# Minibinder mutations against a bacterial glutaredoxin-like domain protein

Target, a bacterial glutaredoxin-like domain protein: MYIDDQLKEELQKVLSVLTKDVKIVFFTQELECQYCRETKGILTELADINDRLHLEVKNFVNDKADAEKYGVDKIPATVLLDENGKDYGIRYYGIPSGYEFASLLEDIKMLGTGVTGLPQEIEEEVKKIDKPVHMQVFVTPTCPYCPQAVITAHKFAYLNDNIKSDMVEATEFPHLSQKYNVRGVPRTVINESAFLEGAAPEQTVLEKVKEALNTIIV

Starting binder: QSALRRFRRVFRRYLRNRRPFYGDDLLRIIELRFEQTFLQILAKNGDDDDALEAIMDYLGFNDDDPGGHHRFDPDNDEDRRFLRLFLRFLRQ

A model of the two together, with the target as the first chain:
Amino acid sequence: MYIDDQLKEELQKVLSVLTKDVKIVFFTQELECQYCRETKGILTELADINDRLHLEVKNFVNDKADAEKYGVDKIPATVLLDENGKDYGIRYYGIPSGYEFASLLEDIKMLGTGVTGLPQEIEEEVKKIDKPVHMQVFVTPTCPYCPQAVITAHKFAYLNDNIKSDMVEATEFPHLSQKYNVRGVPRTVINESAFLEGAAPEQTVLEKVKEALNTIIV
Amino acid sequence: QSALRRFRRVFRRYLRNRRPFYGDDLLRIIELRFEQTFLQILAKNGDDDDALEAIMDYLGFNDDDPGGHHRFDPDNDEDRRFLRLFLRFLRQ
Repeated sequence: MYIDDQLKEELQKVLSVLTKDVKIVFFTQELECQYCRETKGILTELADINDRLHLEVKNFVNDKADAEKYGVDKIPATVLLDENGKDYGIRYYGIPSGYEFASLLEDIKMLGTGVTGLPQEIEEEVKKIDKPVHMQVFVTPTCPYCPQAVITAHKFAYLNDNIKSDMVEATEFPHLSQKYNVRGVPRTVINESAFLEGAAPEQTVLEKVKEALNTIIV
Repeated sequence: QSALRRFRRVFRRYLRNRRPFYGDDLLRIIELRFEQTFLQILAKNGDDDDALEAIMDYLGFNDDDPGGHHRFDPDNDEDRRFLRLFLRFLRQ
């Protein structure tokens, strides 16, 4: 049991704000995946708490066509979709536990209400981005500042179909952590070449995205 | 006792370095999520000092002195409340 009665009661209250269904597609496998079982358990128990949450569990090997559809290339992987199955490019790679459980809940609330909570000026600027952006936010479950970075990146993905944003649990993917020189968390990698160390205000994250696209910030 | 004293020392240092980020409802959920993780670690370690060391390692706190003996019991309401109090203190 991953969600006890006390946590379940609090989750029922937090999720009561949902007015739209949220779909969760989870990619896993039974062997050679350290956190696949625990992540599946957390998501299964979470989806049972509220009738608007729908979980679909896929086998990463046997459901290769579905993995390719969502661009899933590593596991455990959590894909979040709105009530119509629209894919905004919001991803979790690795276990969304510890502080990252907050990131997962905030994403569910955003998809289930349509509200980002970003300042309107920032929303308008994010919507203007017309080139592909891939944000990878490296985290650990015990990093108290990591959810701020993940949530901001996922809000940007929600607002603009050109933006895809991943939470990446750094210890589960050591090859990626080495590739991007992850020495501390959160660390946000934008389009393979730009980065932001630590949690930052949404405006600063937006400026870094614009820099990654070779846009001069005025 | 010694495990509790060491946990309190680590807890105070953690708070000194922590920035408030979350609203009360979300922070309570995070607290309860960590409580379950800590209780699982405590249940897997027969010695309370070993269990507390494992919790501190999980949180990124290290203590080179293994110290005394108080066995945590995940079915004991007082031990569960103690962890909850520490987690609530962390969110401030």

All structures and binding changes here are computed predictions, not experimental observations.

## Step 1: Arg18 to Tyr, Phe34 to Lys, Arg80 to Tyr

Binder Phe34, in helix 2, rests on target Gly98, Tyr99 and Thr142. Arg18 grazes target Tyr99, Pro144 and Tyr145; Arg80 has no stable contact. With these mutations, predicted binding is weaker than for the starting binder, which remains the working design. No reliable binding arrangement emerges. Burying lysine's charge may be costly, though that mutation is not tested alone.

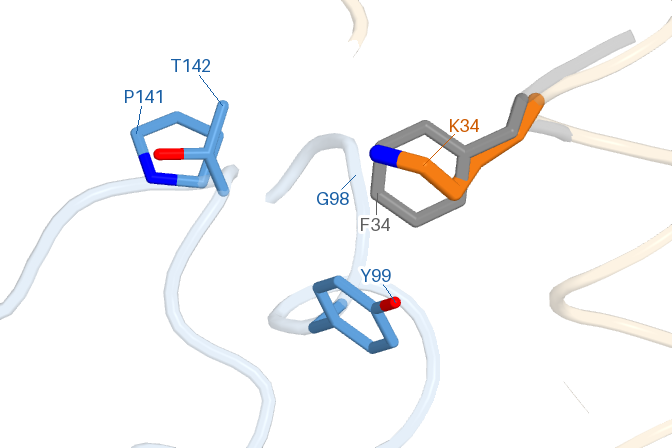
Phe34 to Lys (old side chain gray, new orange) beside target Gly98, Tyr99, Pro141 and Thr142 (blue). Throughout, dashed lines are the polar contacts of just the one model drawn; the text counts only contacts that most of the models share.

## Step 2: Leu87 to Arg

Binder Leu87, in helix 4, has no lasting target contact. Predicted binding remains comparable, and the mutation is not kept. The binder shifts, but arginine also finds no steady partner, which may explain the indifference.

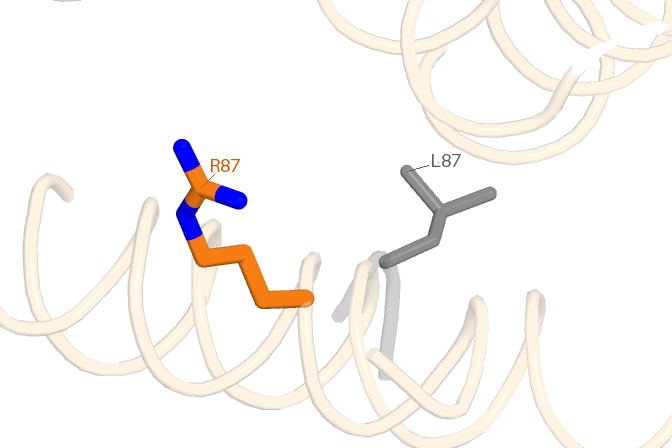
Leu87 to Arg, with the old binder overlaid on the new pose and no target residue near enough to draw.

## Step 3: Leu32 to Ile, Gln36 to Phe

In binder helix 2, Leu32 touches target Gln6 and Leu7, and Gln36 touches target Ile3 and Asp4. The pair produces looser predicted binding and is dropped. The complex cannot be placed with confidence, so contacts offer no explanation.

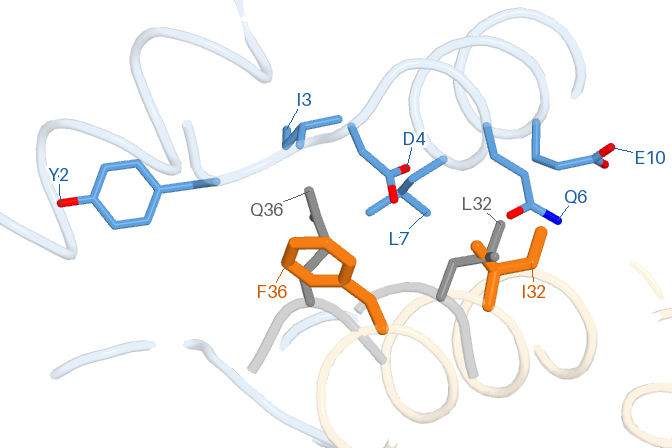
Leu32 to Ile and Gln36 to Phe near target Ile3, Asp4, Gln6 and Leu7.

## Step 4: Arg33 to Trp

Binder Arg33, in helix 2, hydrogen-bonds to the target's Tyr2 backbone and lies against its Phe101. The prediction marks this as probably a better binder, and it becomes the working design. Tryptophan contacts target Leu7, Ile42, Ser97, Gly98 and Phe101, a largely nonpolar pocket that likely suits a broad ring better than a charge. The binder shifts, and its Gln36 now hydrogen-bonds to the backbone of target Tyr2 and Asp4.

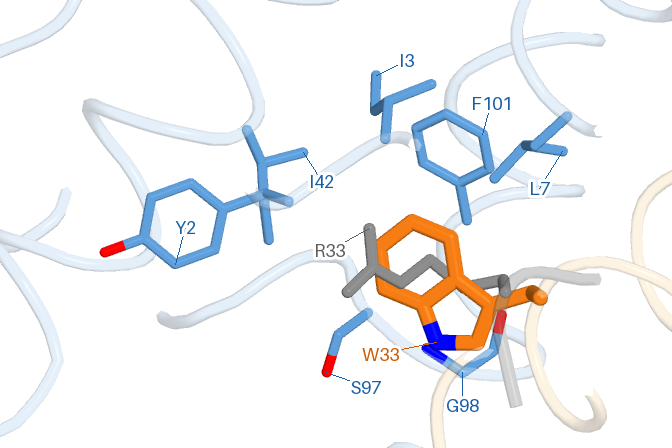
Arg33 to Trp among target Leu7, Ile42, Ser97, Gly98 and Phe101.

## Step 5: Phe72 to Tyr, Phe86 to Gln, Leu87 to Arg

Neither the binder's loop residue Phe72 nor its helix 4 residues Phe86 and Leu87 hold a steady target contact. The predicted effect is strongly favorable, and all three mutations are carried forward.

In a shifted pose, Tyr72 meets target Thr140, Ala170, Thr171, Val182 and Val185 and forms a backbone hydrogen bond with target Arg183. Gln86 reaches target Pro141, Arg87 reaches target Tyr35, and binder Arg91 gains a salt bridge to target Glu38. The wider interface probably explains the gain, but no single mutation can be credited; Arg87 alone was neutral earlier.

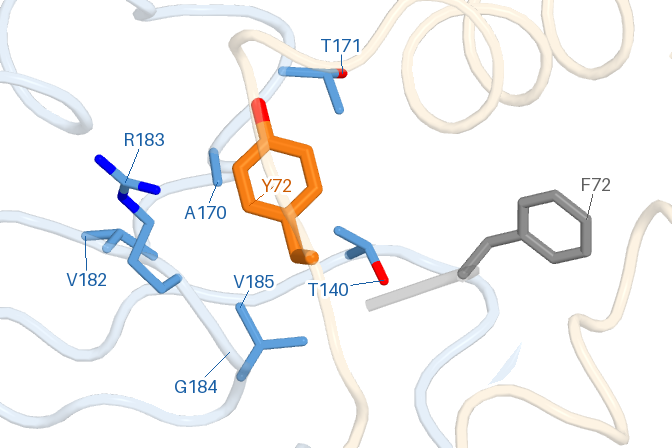
Phe72 to Tyr near target Thr140, Ala170, Thr171 and Val182 to Val185, with the old binder overlaid.

## Step 6: Leu90 to Glu

Binder Leu90, in helix 4, sits against target Tyr35, Glu38 and Ile95. The variant shows no change in predicted affinity and is set aside. Glutamate hydrogen-bonds to target Tyr2 but approaches the like-charged target Glu38, whose salt bridge to binder Arg91 disappears. These effects may cancel.

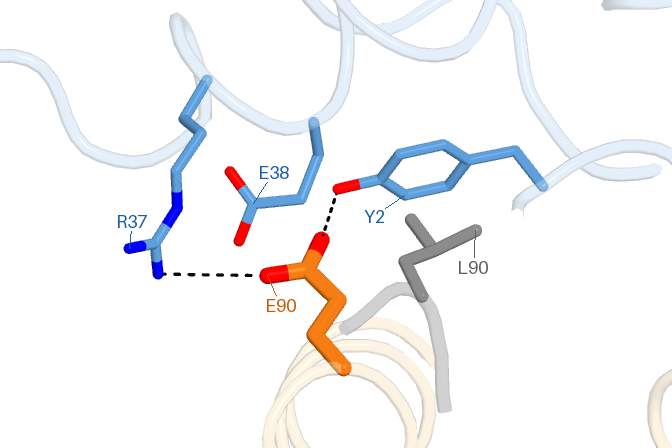
Leu90 to Glu near target Tyr2, Arg37 and Glu38, with the old binder overlaid.

## Step 7: Phe34 to Trp, His70 to Ile

Binder Phe34 now touches target Gly98 and Tyr99. His70, in a loop, contacts target Cys143 and shares a backbone hydrogen bond with target Val185. With both mutations, modelled binding is stronger, and this becomes the working design. Trp34 extends to target Thr142, while Ile70 lies against Val185 without the hydrogen bond. Better nonpolar packing at either position may outweigh that loss and the loss of binder Arg91's salt bridge.

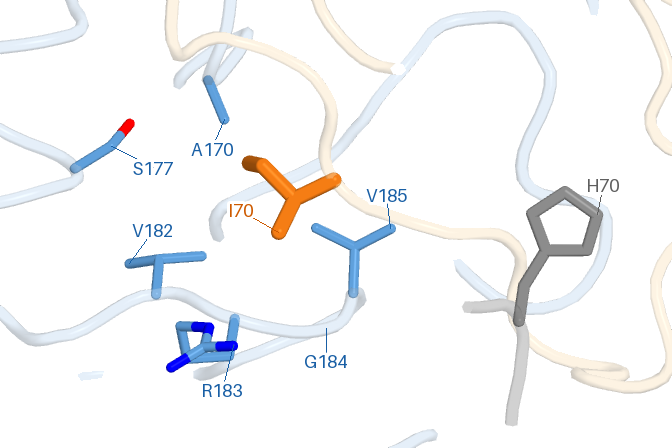
His70 to Ile near target Ala170, Ser177 and Val182 to Val185, with the old binder overlaid.

## Step 8: Leu26 to Phe, Arg91 to Leu

Binder Leu26, in helix 2, contacts target Ala102 and Glu106, while loop residue Arg91 brushes target Gln34 and Glu38. Computed binding remains comparable, so neither mutation is kept. Phe26 adds target Pro147 and Ile151, and Leu91 finds target Tyr35. Extra contact here evidently need not bring a gain.

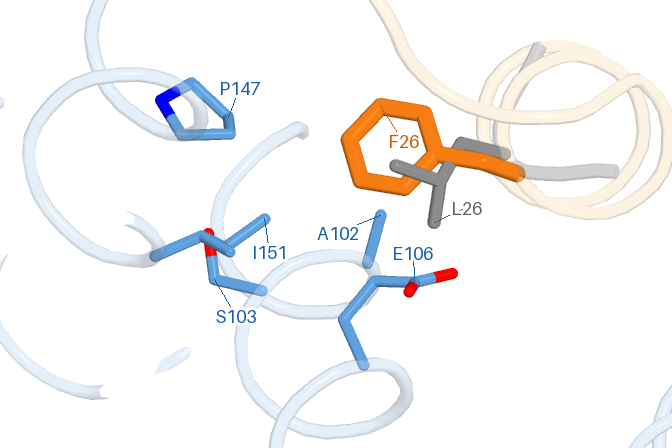
Leu26 to Phe beside target Ala102, Glu106, Pro147 and Ile151.

## Step 9: Gly67 to Tyr, His69 to Ser

In a binder loop, Gly67 skims target Val185 and His69 skims target Thr140. The pair produces equivalent predicted binding, leaving the working design unchanged. Tyr67 lies on target Pro144 and Tyr145, while Ser69 only grazes target Arg183 and Gly184. Loop flexibility may limit the value of the new packing.

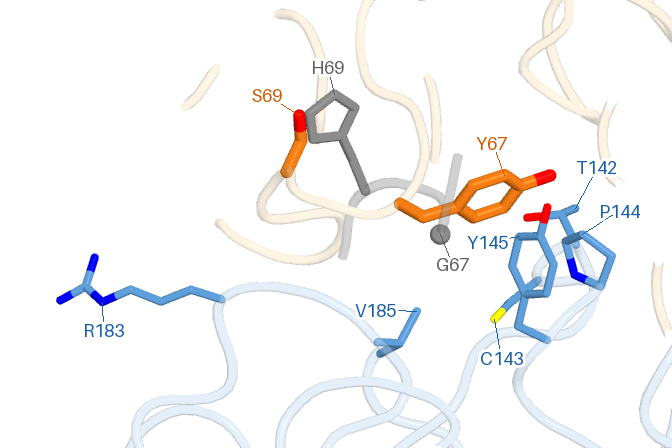
Gly67 to Tyr and His69 to Ser near target Pro144, Tyr145, Arg183 and Val185.

## Step 10: Tyr14 to Leu, Leu90 to Phe

Binder Tyr14, in helix 1, lightly touches target Tyr99 and Pro144, and Leu90 rests on target Tyr35. This variant is predicted to be probably a worse binder and is dropped. Leu14 loses touch with the target, while Phe90 adds target Ile95, Ser97 and Pro141. Either the lost ring or crowding by the new one could be responsible.

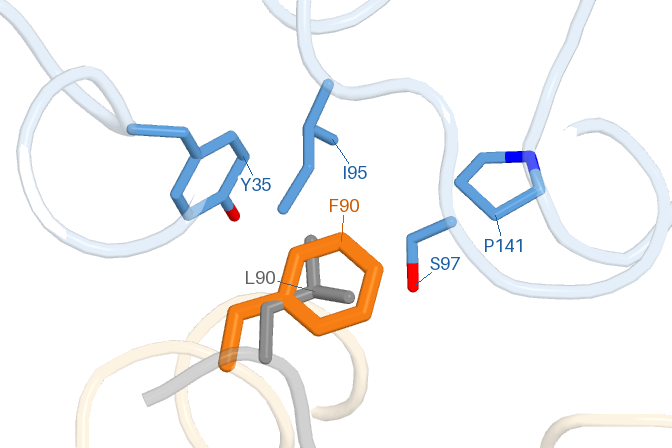
Leu90 to Phe among target Tyr35, Ile95, Ser97 and Pro141.

## Step 11: Gly67 to Ala

Binder Gly67 makes only glancing contact with target Val185. The predicted effect is neutral, and glycine stays. Alanine gains a backbone hydrogen bond to Val185, which may merely replace one with water.

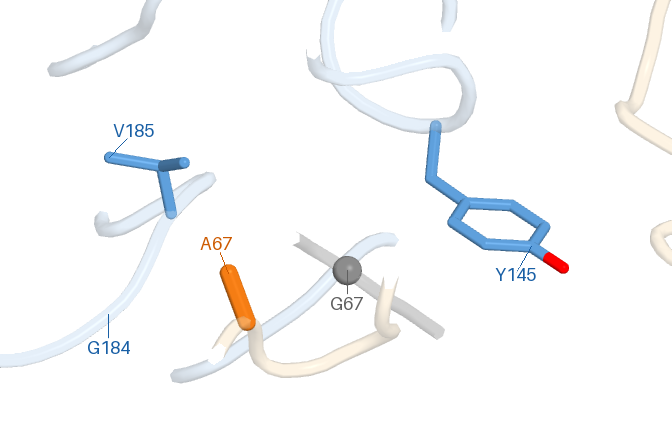
Gly67 to Ala near target Tyr145, Gly184 and Val185.

## Step 12: Tyr58 to Gln, His69 to Leu

Binder Tyr58, in helix 3, leans on target Thr142, and His69 brushes target Thr140. The variant shows a loss of predicted affinity and is discarded. Gln58 scarcely reaches Thr142, while Leu69 contacts target Gly184. Losing the aromatic packing is a plausible cause, though not an isolated one.

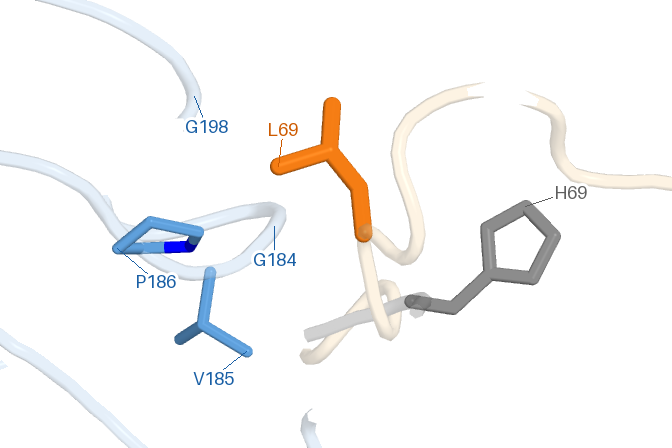
His69 to Leu near target Gly184, Val185, Pro186 and Gly198, with the old binder overlaid.

## Step 13: Gln36 to Ile, Arg71 to Met

Binder Gln36 hydrogen-bonds to the backbone of target Tyr2 and Asp4; loop residue Arg71 has no stable partner. With these mutations, predicted binding is about the same, and the working design stands. Ile36 contacts target Asp4 and Leu7, and Met71 contacts target Ala170, Ser177 and Val182. New packing may offset the lost hydrogen bonds.

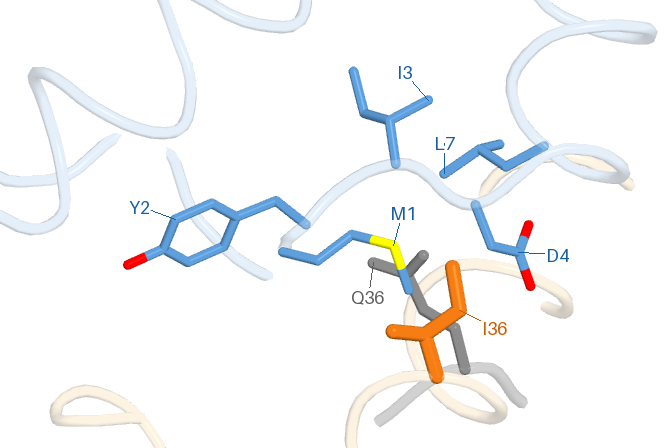
Gln36 to Ile beside target Tyr2, Ile3, Asp4 and Leu7.

## Step 14: Ile30 to Val, Leu32 to Phe

In binder helix 2, Ile30 touches target Tyr99 and Ala102, and Leu32 touches target Gln6, Leu7 and Glu10. Modelled binding deteriorates, and the pair is dropped. The shorter Val30 loses Ala102, Phe32 finds no new partners, and binder Pro20 leaves target Pro144 and Tyr145. The helix may fit less snugly, despite a new salt bridge from binder Arg28 to target Glu10.

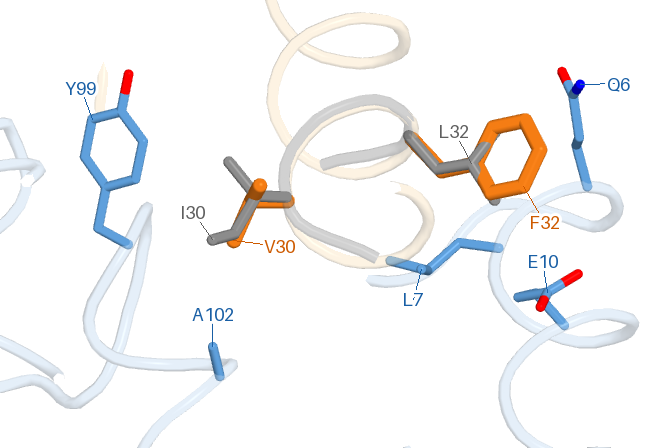
Ile30 to Val and Leu32 to Phe beside target Gln6, Leu7, Glu10, Tyr99 and Ala102.

## Step 15: Tyr14 to His, Gln92 to His

Binder Tyr14 grazes target Tyr99 and Pro144. The terminal Gln92 contacts target Met1 and Tyr2, hydrogen-bonding to the Met1 backbone. The mutations produce equivalent predicted binding and are not kept. Both histidines make only faint contact, suggesting that the terminal hydrogen bond contributes little.

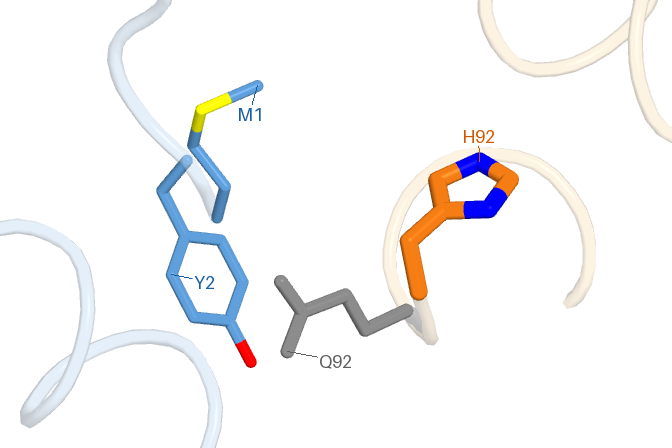
Gln92 to His near target Met1 and Tyr2.

## Step 16: Tyr58 to Gly, Gly60 to Pro, His69 to Met

Binder Tyr58 rests on target Thr142. In the following loop, Gly60 has no steady contact and His69 skims target Thr140. The prediction is probably a worse binder, so the working design stays. Gly58 and Pro60 make no lasting contact, although Met69 reaches target Gly184, Val185, Glu197 and Gly198. As in step 12, losing Tyr58 is a suspect, but position 69 changes both times, and the glycine and proline could also disturb the backbone.

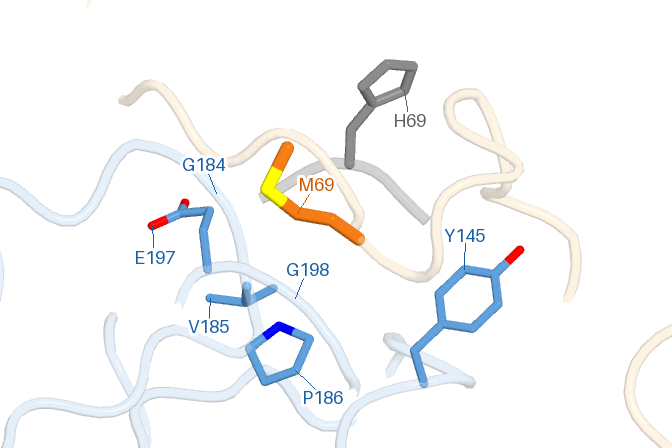
His69 to Met near target Gly184, Val185, Glu197 and Gly198, with the old binder overlaid.

## The final design

The best design combines steps 4, 5 and 7 and is predicted to bind far better than the start: QSALRRFRRVFRRYLRNRRPFYGDDLLRIIELWWEQTFLQILAKNGDDDDALEAIMDYLGFNDDDPGGHIRYDPDNDEDRRFLRLQRRFLRQ

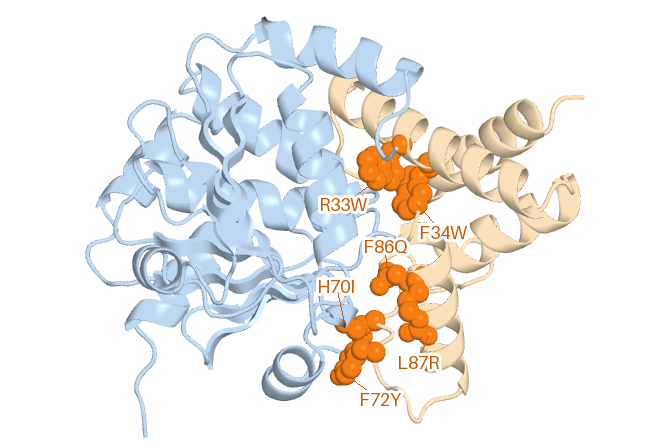
The final complex, with the target pale blue, the binder pale orange and mutated side chains as orange spheres.

## What the predictions favor

The predictions favor a nonpolar face on binder helix 2. Ile29 covers target Leu7, Leu11, Val14, Phe101 and Leu105, and Trp33, the only mutation shown to help on its own, occupies the pocket by target Ile42 and Phe101. Ile30 and Leu32 flank them, and aromatics at binder positions 22, 34 and 58 cover the surface around target Tyr99 and Thr142 to Pro147.

A further patch pairs nonpolar Ile70 with target Val185, aromatic Tyr72 with target Pro174 and Ser177 (its partners in the final model), and polar Gln86 with target Pro141 and Thr171. Binder positions 26, 36, 67, 91 and 92 appear tolerant.

The predictions argue against lysine at binder position 34, smaller residues at 30 or 58, and replacing Leu32, although each was tried only alongside other mutations. Added contacts at the interface's edge do not reliably improve predicted binding.